The site on this target, a DUF7662 domain-containing protein from Hyphomicrobiales, poses a mixed chemical problem. Greasy side chains lie among histidines, arginines and acidic residues, so a binder must cover nonpolar surface while accommodating the charges beside it.

Target: MEAIMSKYDPLRHHLNRLKVKRWRASFDDVERILGTRLPASAYKYPAWWANEKTPTSHVQKLAWTPIGWRTEELDLAGKQVTFAKHR

The starting antibody Fv: VH: QVQLVQSGAEVKKPGASVKVSCKASGYTFTNYAISWVRQAPGQGLEWMGWIDIDSGGTSYNQKLQGRVTMTTDTSTSTAYMELRSLRSDDTAVYYCARSLVISGPLMAYWGQGTLVTVSS VL: DIVMTQSPDSLAVSLGERATINCKSSQSVTSGGVPIIYVTWYQQKPGQPPKLLIYWDDVRASGVPDRFSGSGSGTDFTLTISSLQAEDVAVYYCQSYDSNSYTFGQGTKLEIK

Computed backbone of the complex, before any changes:
């Protein structure tokens, strides 16, 4: 039985295959990988991109933190973020 | 178990419209996109478009955009594809398919297909 | 639009032997020097709807035997069946997984030699 897939699983797959340790991604590029638009909160709140667990749980970070990636250098105005491999 | 049951075969004349239904069961209808794919006799697959059930947002193959409309009725868990201004080269089996994801076509579960024949 | 071109158009392979089907995209899409286009593979037997085999280049769908594998790089994508079984006779389709285009290749018919 195939488990229920997170909408962010395509991003996790992409990061797992990267041969570089840093990737500067536009939000449009992330959406292209996901096959769907990011939610409005991704464009509005830095917390959406946060690496740390919050009391409300944020499923999107499960795409990158468990596999040793982190977000850095978030630029909401420029609609860009860096993914960096730390482990 | 996930099932997609489509409406029956149709015979249409050029210039008419056809609306194919796709009734979904075995999952939460709004959690996954529905795509439509057609296959002319003896030919390959052609992606027609998909609909995000939750938002109602659609994406259509540009070649069909003026003639196709995809809709849903969430109260009956049914997706619809309407193709207008039919031509003889629209003769095909039309499939609906459920994605593995909320949006986009990772078409894991397929309907049985609906033959639409367009002839004078 | 991205055009997906499969090769060969048809292929005959002996039981137990390896079958290789190629798919080539008409263009590469990159972000920061990294390819961001993926390919999905489908199997279709006569009179049946297609069946999802491989997605995101190399992830097997549920219930797909491990003799099926996929790989891809840039514009070149491959479906491999490591040891052909009789039930693998079908037409195989690749499809681009790209939000601007979800086009299918023309198909490759696989037969037993």
């Amino acid at each position: 039985m195939e488990a229920i897939m997170s909408k962010y699983d395509p991003l996790r797959h992409h990061l797992n295959r990267l041969k570089v340790k840093r990737w500067r991604a536009s939000f449009d590029d992330v959406e292209r990988i996901l096959g769907t638009r990011l939610p409005a909160s991704a464009y509005k709140y830095p917390a959406w991109w946060a690496n740390e667990k919050t009391p409300t749980s944020h499923v999107q970070k499960l795409a990158w933190t468990p596999i040793g990636w982190r977000t850095e250098e978030l630029d909401l105005a420029g609609k860009q973020v860096t993914f960096a491999k730390h482990r | 178990q996930v099932q997609l049951v489509q409406s029956g075969a149709e015979v249409k004349k050029p210039g008419a419209s056809v609306k194919v239904s796709c009734k979904a069961s075995g999952y939460t209808f709004t959690n996954y996109a529905i795509s439509w794919v057609r296959q002319a006799p003896g030919q390959g697959l052609e992606w027609m478009g998909w609909i995000d059930i939750d938002s109602g947002g659609t994406s259509y193959n540009q070649k069909l955009q003026g003639r196709v409309t995809m809709t849903t009725d969430t109260s009956t868990s049914t997706a619809y594809m309407e193709l207008r201004s039919l031509r003889s080269d629209d003769t095909a089996v039309y499939y609906c398919a459920r994605s593995l994801v909320i949006s986009g076509p990772l078409m894991a579960y397929w309907g049985q297909g609906t033959l639409v024949t367009v002839s004078s | 639009d991205i055009v997906m071109t499969q090769s060969p158009d048809s292929l005959a392979v002996s039981l137990g032997e390896r079958a290789t089907i190629n798919c080539k995209s008409s263009q590469s899409v990159t972000s920061g020097g990294v390819p961001i286009i993926y390919v999905t593979w489908y199997q279709q037997k006569p009179g049946q709807p297609p069946k999802l085999l491989i997605y995101w280049d190399d992830v097997r769908a549920s219930g797909v035997p491990d003799r099926f594998s996929g790989s891809g790089s840039g514009t070149d994508f491959t479906l491999t069946i490591s040891s052909l079984q009789a039930e693998d006779v079908a037409v195989y389709y690749c499809q681009s997984y790209d939000s601007n285009s979800y086009t299918f290749g023309q198909g490759t018919k696989l037969e037993i030699k």

Residues are numbered sequentially along each chain. All structures and outcomes here are computed, so they are predictions rather than measurements of binding.

## Design 1

Heavy-chain V101T, in CDR-H3, is predicted to be helpful and becomes the running best. Valine and threonine both pack on target M5. Threonine keeps the branched shape and adds a hydroxyl, which may suit this loop of the target, but the shared contact does not explain the gain.

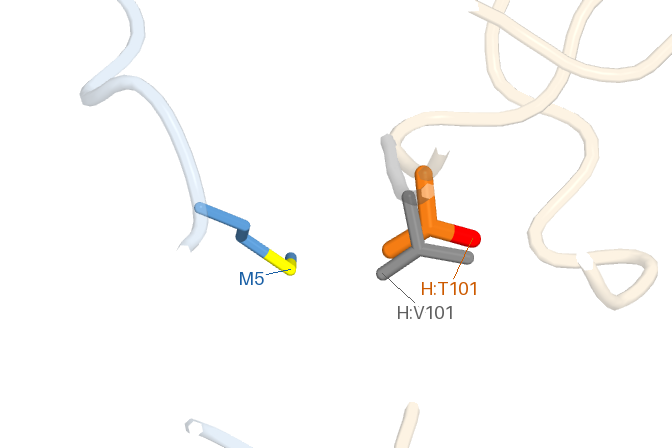
Heavy-chain V101T beside target M5, with the old side chain gray, the new one orange and the target blue. The close-ups each come from a single predicted structure, whose polar contacts are dashed; the description keeps to bonds found in a majority of the models.

## Design 2

Heavy-chain L100Y with light-chain G32R is disfavored by the calculation. In CDR-H3, leucine packs on target E2 and M5, whereas tyrosine keeps only M5. In CDR-L1, arginine turns glycine's glancing contact into packing on target R24 and a hydrogen bond to its backbone. Bringing two arginines together may be costly, but either substitution could be responsible.

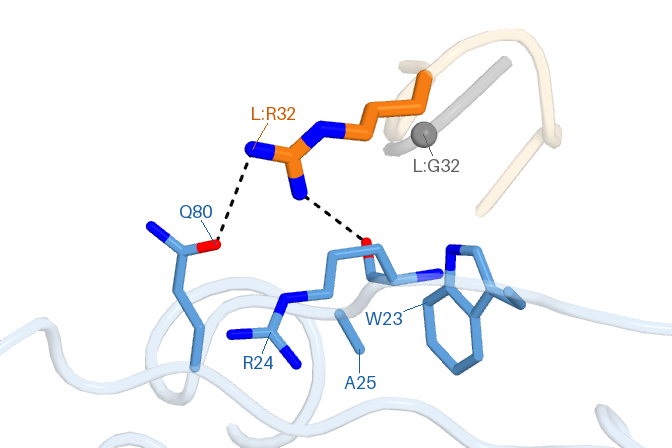
Light-chain G32R with target W23, R24, A25 and Q80.

## Design 3

Light-chain V34I with S99H is expected to give a stronger binder, and both are kept. Isoleucine in CDR-L1 brings an extra carbon to the same hydrophobic partners, target L18 and W23. In CDR-L3, serine packs only on target G35, while histidine also reaches E31 and R32. Wider coverage plausibly outweighs a lost backbone hydrogen bond between light-chain S31 and target W23.

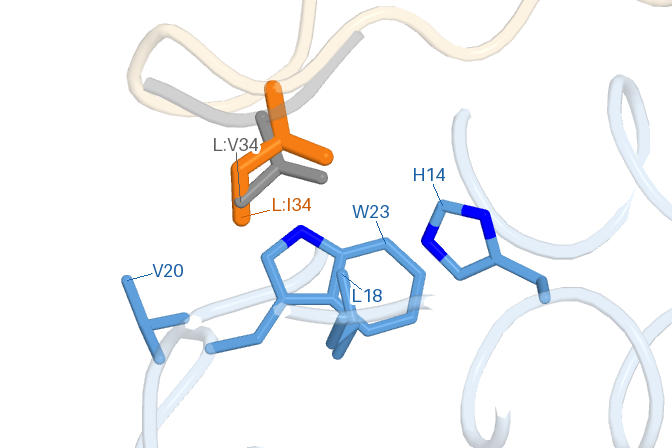
Light-chain V34I with target H14, L18, V20 and W23.

## Design 4

Light-chain S31D is predicted to diminish binding. This CDR-L1 serine packs against and hydrogen-bonds to target W23 and D29. Aspartate loses those interactions and puts a negative charge near D29, so repulsion probably compounds the loss.

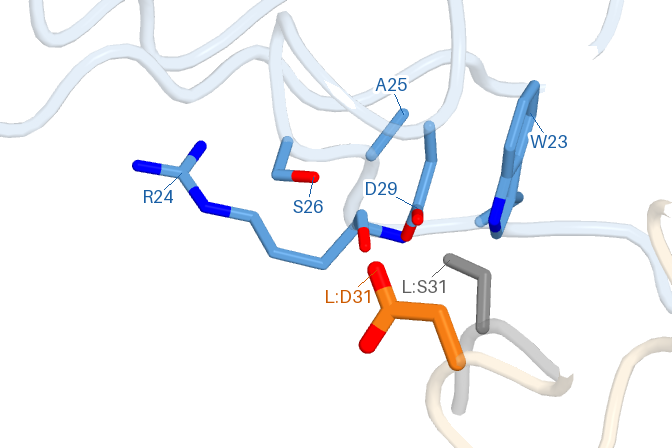
Light-chain S31D with target W23, R24, A25, S26 and D29.

## Design 5

The calculation favors light-chain V29F, which joins the running best. Both residues pack on target R32 from CDR-L1. An aromatic ring offers arginine a broader face and possibly a cation–π interaction, which could account for the gain without any new partner.

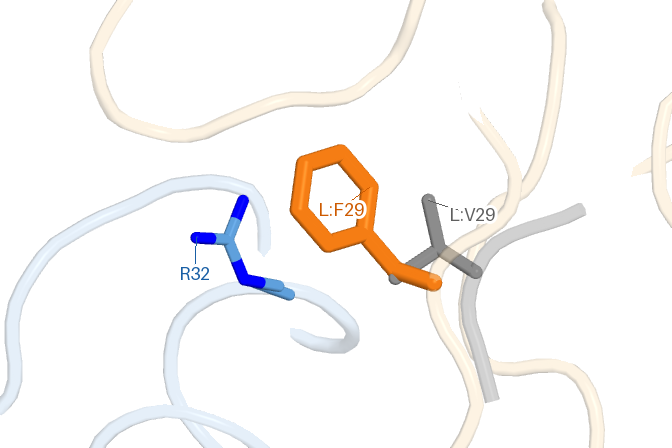
Light-chain V29F beside target R32.

## Design 6

Light-chain T30G is predicted to be harmful. Threonine and glycine alike only graze target D29, but neighboring light-chain S31 loses its hydrogen bonds to target W23 and D29 and its packing on W23. Glycine may loosen the part of CDR-L1 that holds the serine in place.

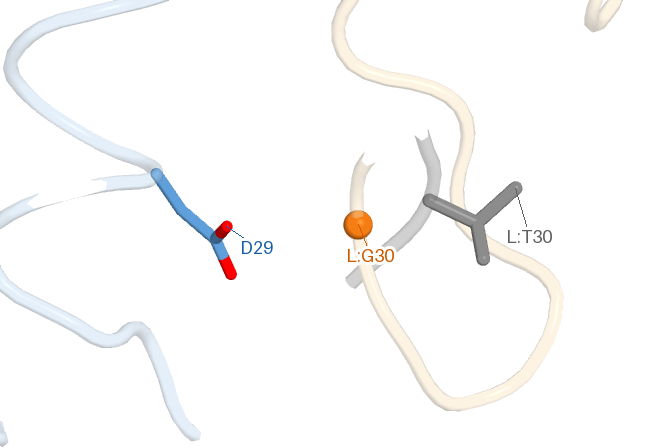
Light-chain T30G near target D29.

## Design 7

With light-chain Y55R, a framework substitution, a weaker binder is expected. Arginine keeps tyrosine's packing on target M5 and adds a salt bridge to E2. Heavy-chain L100 gains contact with E2, but heavy-chain T101, P105 and Y109 lose their packing on target S6, G35 and E2, respectively. The new charge pair apparently cannot repay the disturbance to CDR-H3.

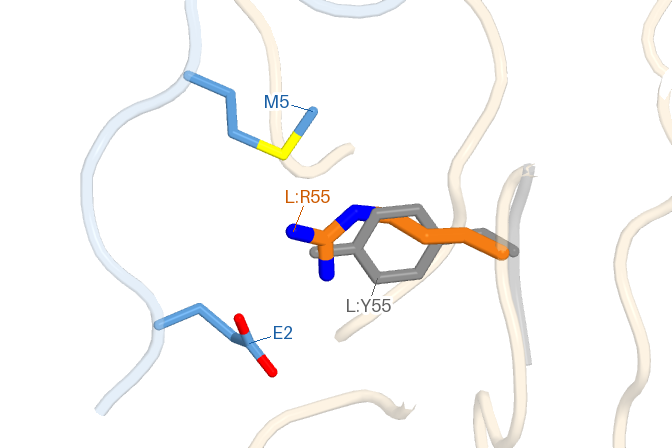
Light-chain Y55R with target E2 and M5.

## Design 8

Light-chain S31M, I36Y and Y97W together are strongly disfavored by the calculation. In the running best, S31 hydrogen-bonds to target W23 and D29, and I36 packs on target D29, R32 and I33. Y97, in CDR-L3, covers target P10, I33, L34 and G35 and hydrogen-bonds to the L34 backbone.

The new complex cannot be modelled reliably, so its contacts are unknown. Enlarging all these residues may overcrowd the interface, but none can be blamed individually.

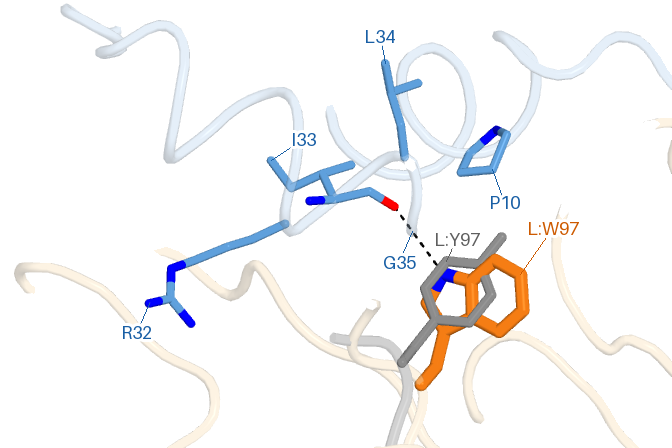
Light-chain Y97W with target P10, R32, I33, L34 and G35.

## Design 9

Heavy-chain T101V with light-chain I34V, restoring both starting valines, is predicted to diminish binding. The heavy-chain valine keeps target M5 but loses S6, and the light-chain valine keeps target L18 but loses W23. Other contacts shift in both directions, including loss of the hydrogen bond from light-chain D58 to target H13. The result supports the earlier substitutions jointly, without separating their contributions.

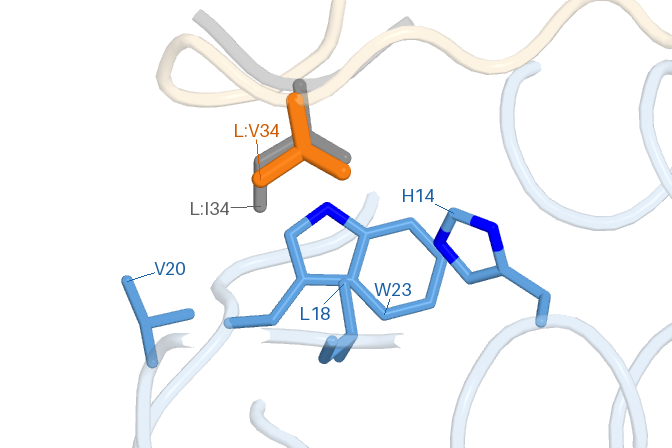
Light-chain I34V with target H14, L18, V20 and W23.

## Design 10

Light-chain Y102K is predicted to be harmless but no improvement, so tyrosine stays. The CDR-L3 tyrosine hydrogen-bonds to the backbone of target G35, which lysine merely brushes. Light-chain D98 gains packing on target R32, while Y97 loses it on target L34. The hydrogen bond seems dispensable.

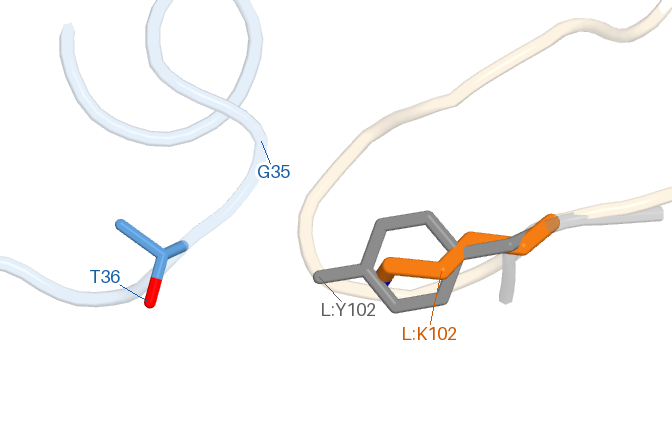
Light-chain Y102K with target G35 and T36.

## Design 11

Light-chain Y38F is predicted to boost binding and is carried forward. The CDR-L1 tyrosine packs on target H13, H14, R17 and I33 and hydrogen-bonds to H14. Phenylalanine gives up that bond and the R17 contact but reaches target P10, while light-chain V59 gains packing on H13. Without its hydroxyl, the ring may settle better against the nonpolar P10 and I33.

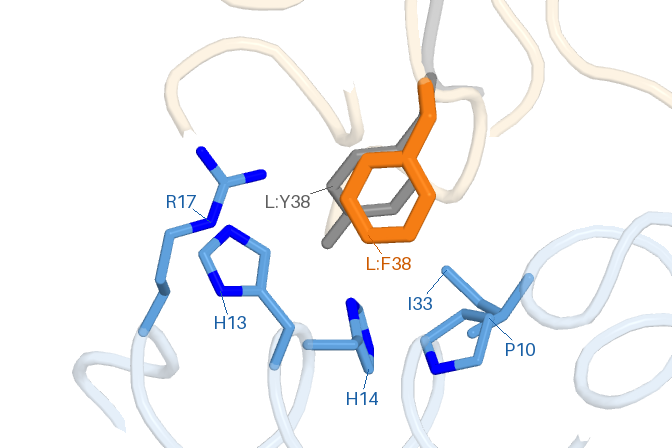
Light-chain Y38F with target P10, H13, H14, R17 and I33.

## Design 12

Heavy-chain D52N and I102L, combined with light-chain Y102H, are expected to make a weaker binder. Position 52, in CDR-H2, has no lasting target contact either way. In CDR-H3, isoleucine packs on target I4 and shares a backbone hydrogen bond with M5; leucine does neither. The light-chain histidine loses the bond to target G35, and heavy-chain W50 leaves target T36. Since design 10 tolerates losing the G35 bond, leucine is the likeliest cause, though it is not tested alone.

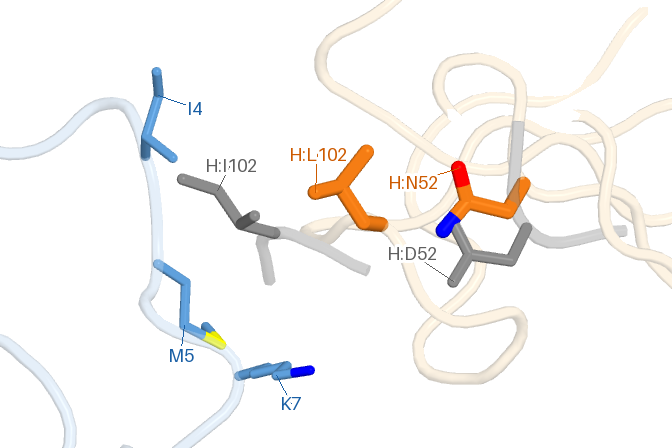
Heavy-chain I102L and D52N, with target I4, M5 and K7.

## Design 13

Light-chain P35A leaves predicted binding essentially unchanged and is not kept. Proline skims target H14, and alanine skims H14 and I33. This CDR-L1 position appears to need neither proline's rigidity nor its extra surface.

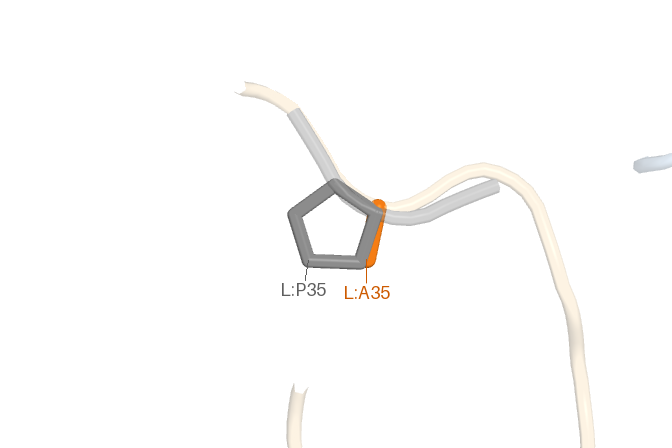
Light-chain P35A, with no target residue close enough to draw.

## Design 14

Heavy-chain D54S and G57S, with light-chain I37M, are favored by the calculation, and all enter the running best. None of these CDR-H2 and CDR-L1 positions contacts the target consistently, before or after. An effect on loop shape or overall charge is possible, but the contacts offer no explanation.

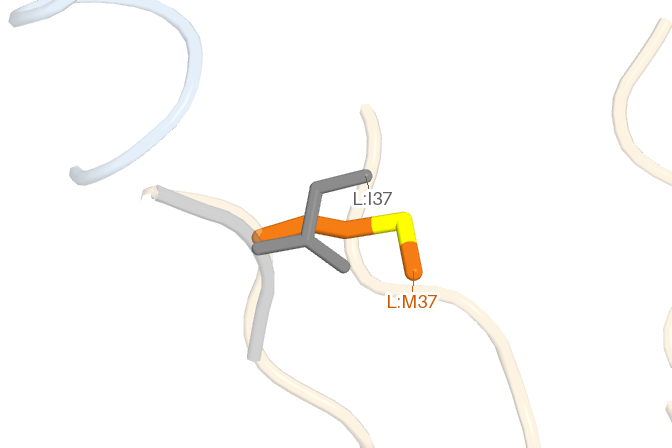
Light-chain I37M, with no target residue near enough to show.

## Design 15

Heavy-chain I102V with light-chain I36V is predicted to be neutral, so both isoleucines stay. The heavy-chain valine loses target I4 but keeps the backbone bond to M5, perhaps because it shares isoleucine's β-branching, which leucine lacks. The light-chain valine trades target R32 for W23 while keeping D29 and I33. Light-chain S31 gains a hydrogen bond to the target R24 backbone, and light-chain H99 loses contact with target E31.

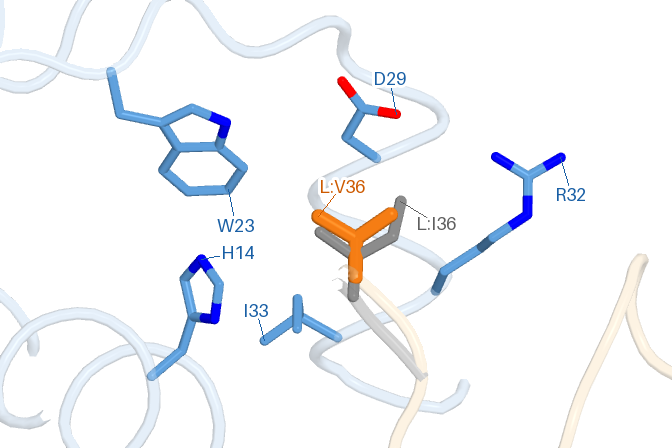
Light-chain I36V with target H14, W23, D29, R32 and I33.

## What the predictions favor

The best overall is design 14, which has a confidently modelled interface and is expected to bind far better than the start.

Its sequence: VH: QVQLVQSGAEVKKPGASVKVSCKASGYTFTNYAISWVRQAPGQGLEWMGWIDISSGSTSYNQKLQGRVTMTTDTSTSTAYMELRSLRSDDTAVYYCARSLTISGPLMAYWGQGTLVTVSS VL: DIVMTQSPDSLAVSLGERATINCKSSQSFTSGGIPIMFVTWYQQKPGQPPKLLIYWDDVRASGVPDRFSGSGSGTDFTLTISSLQAEDVAVYYCQSYDHNSYTFGQGTKLEIK

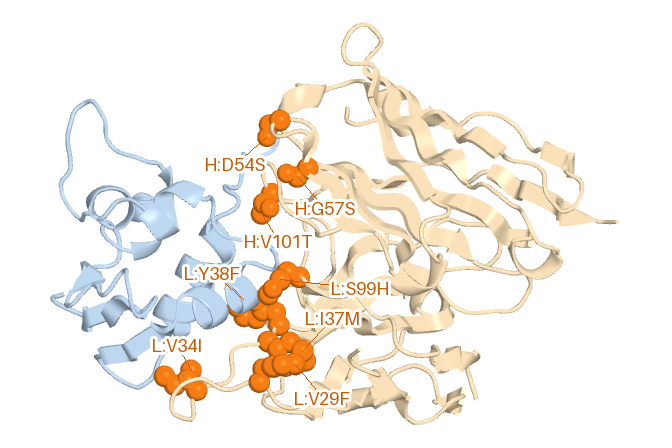
The final complex, with the target pale blue, the binder pale orange and side chains that differ from the start as orange spheres.

On the light chain, the predictions favor aromatic rings at 29 against target R32 and at 38 against target P10, H13, H14 and I33, with phenylalanine preferred to tyrosine at 38. Branched hydrophobic residues suit positions 34 and 36, and a small, neutral hydrogen-bonding residue suits 31. Light-chain H99 and Y97 cover the region around target G35. Light-chain D57 and D58 pair with target R17, and D98 with R32, although these salt bridges are never tested by substitution.

Target M5 is covered by light-chain Y55 and W56 and heavy-chain L100 and T101, while a β-branched residue at heavy-chain 102 appears to preserve the backbone bond to it.

The calculations argue against an acid at light-chain 31, glycine at 30, arginine at 55, and enlarging 31, 36 and 97 together. A new polar contact is no guarantee of a predicted gain if it unsettles the packing around it.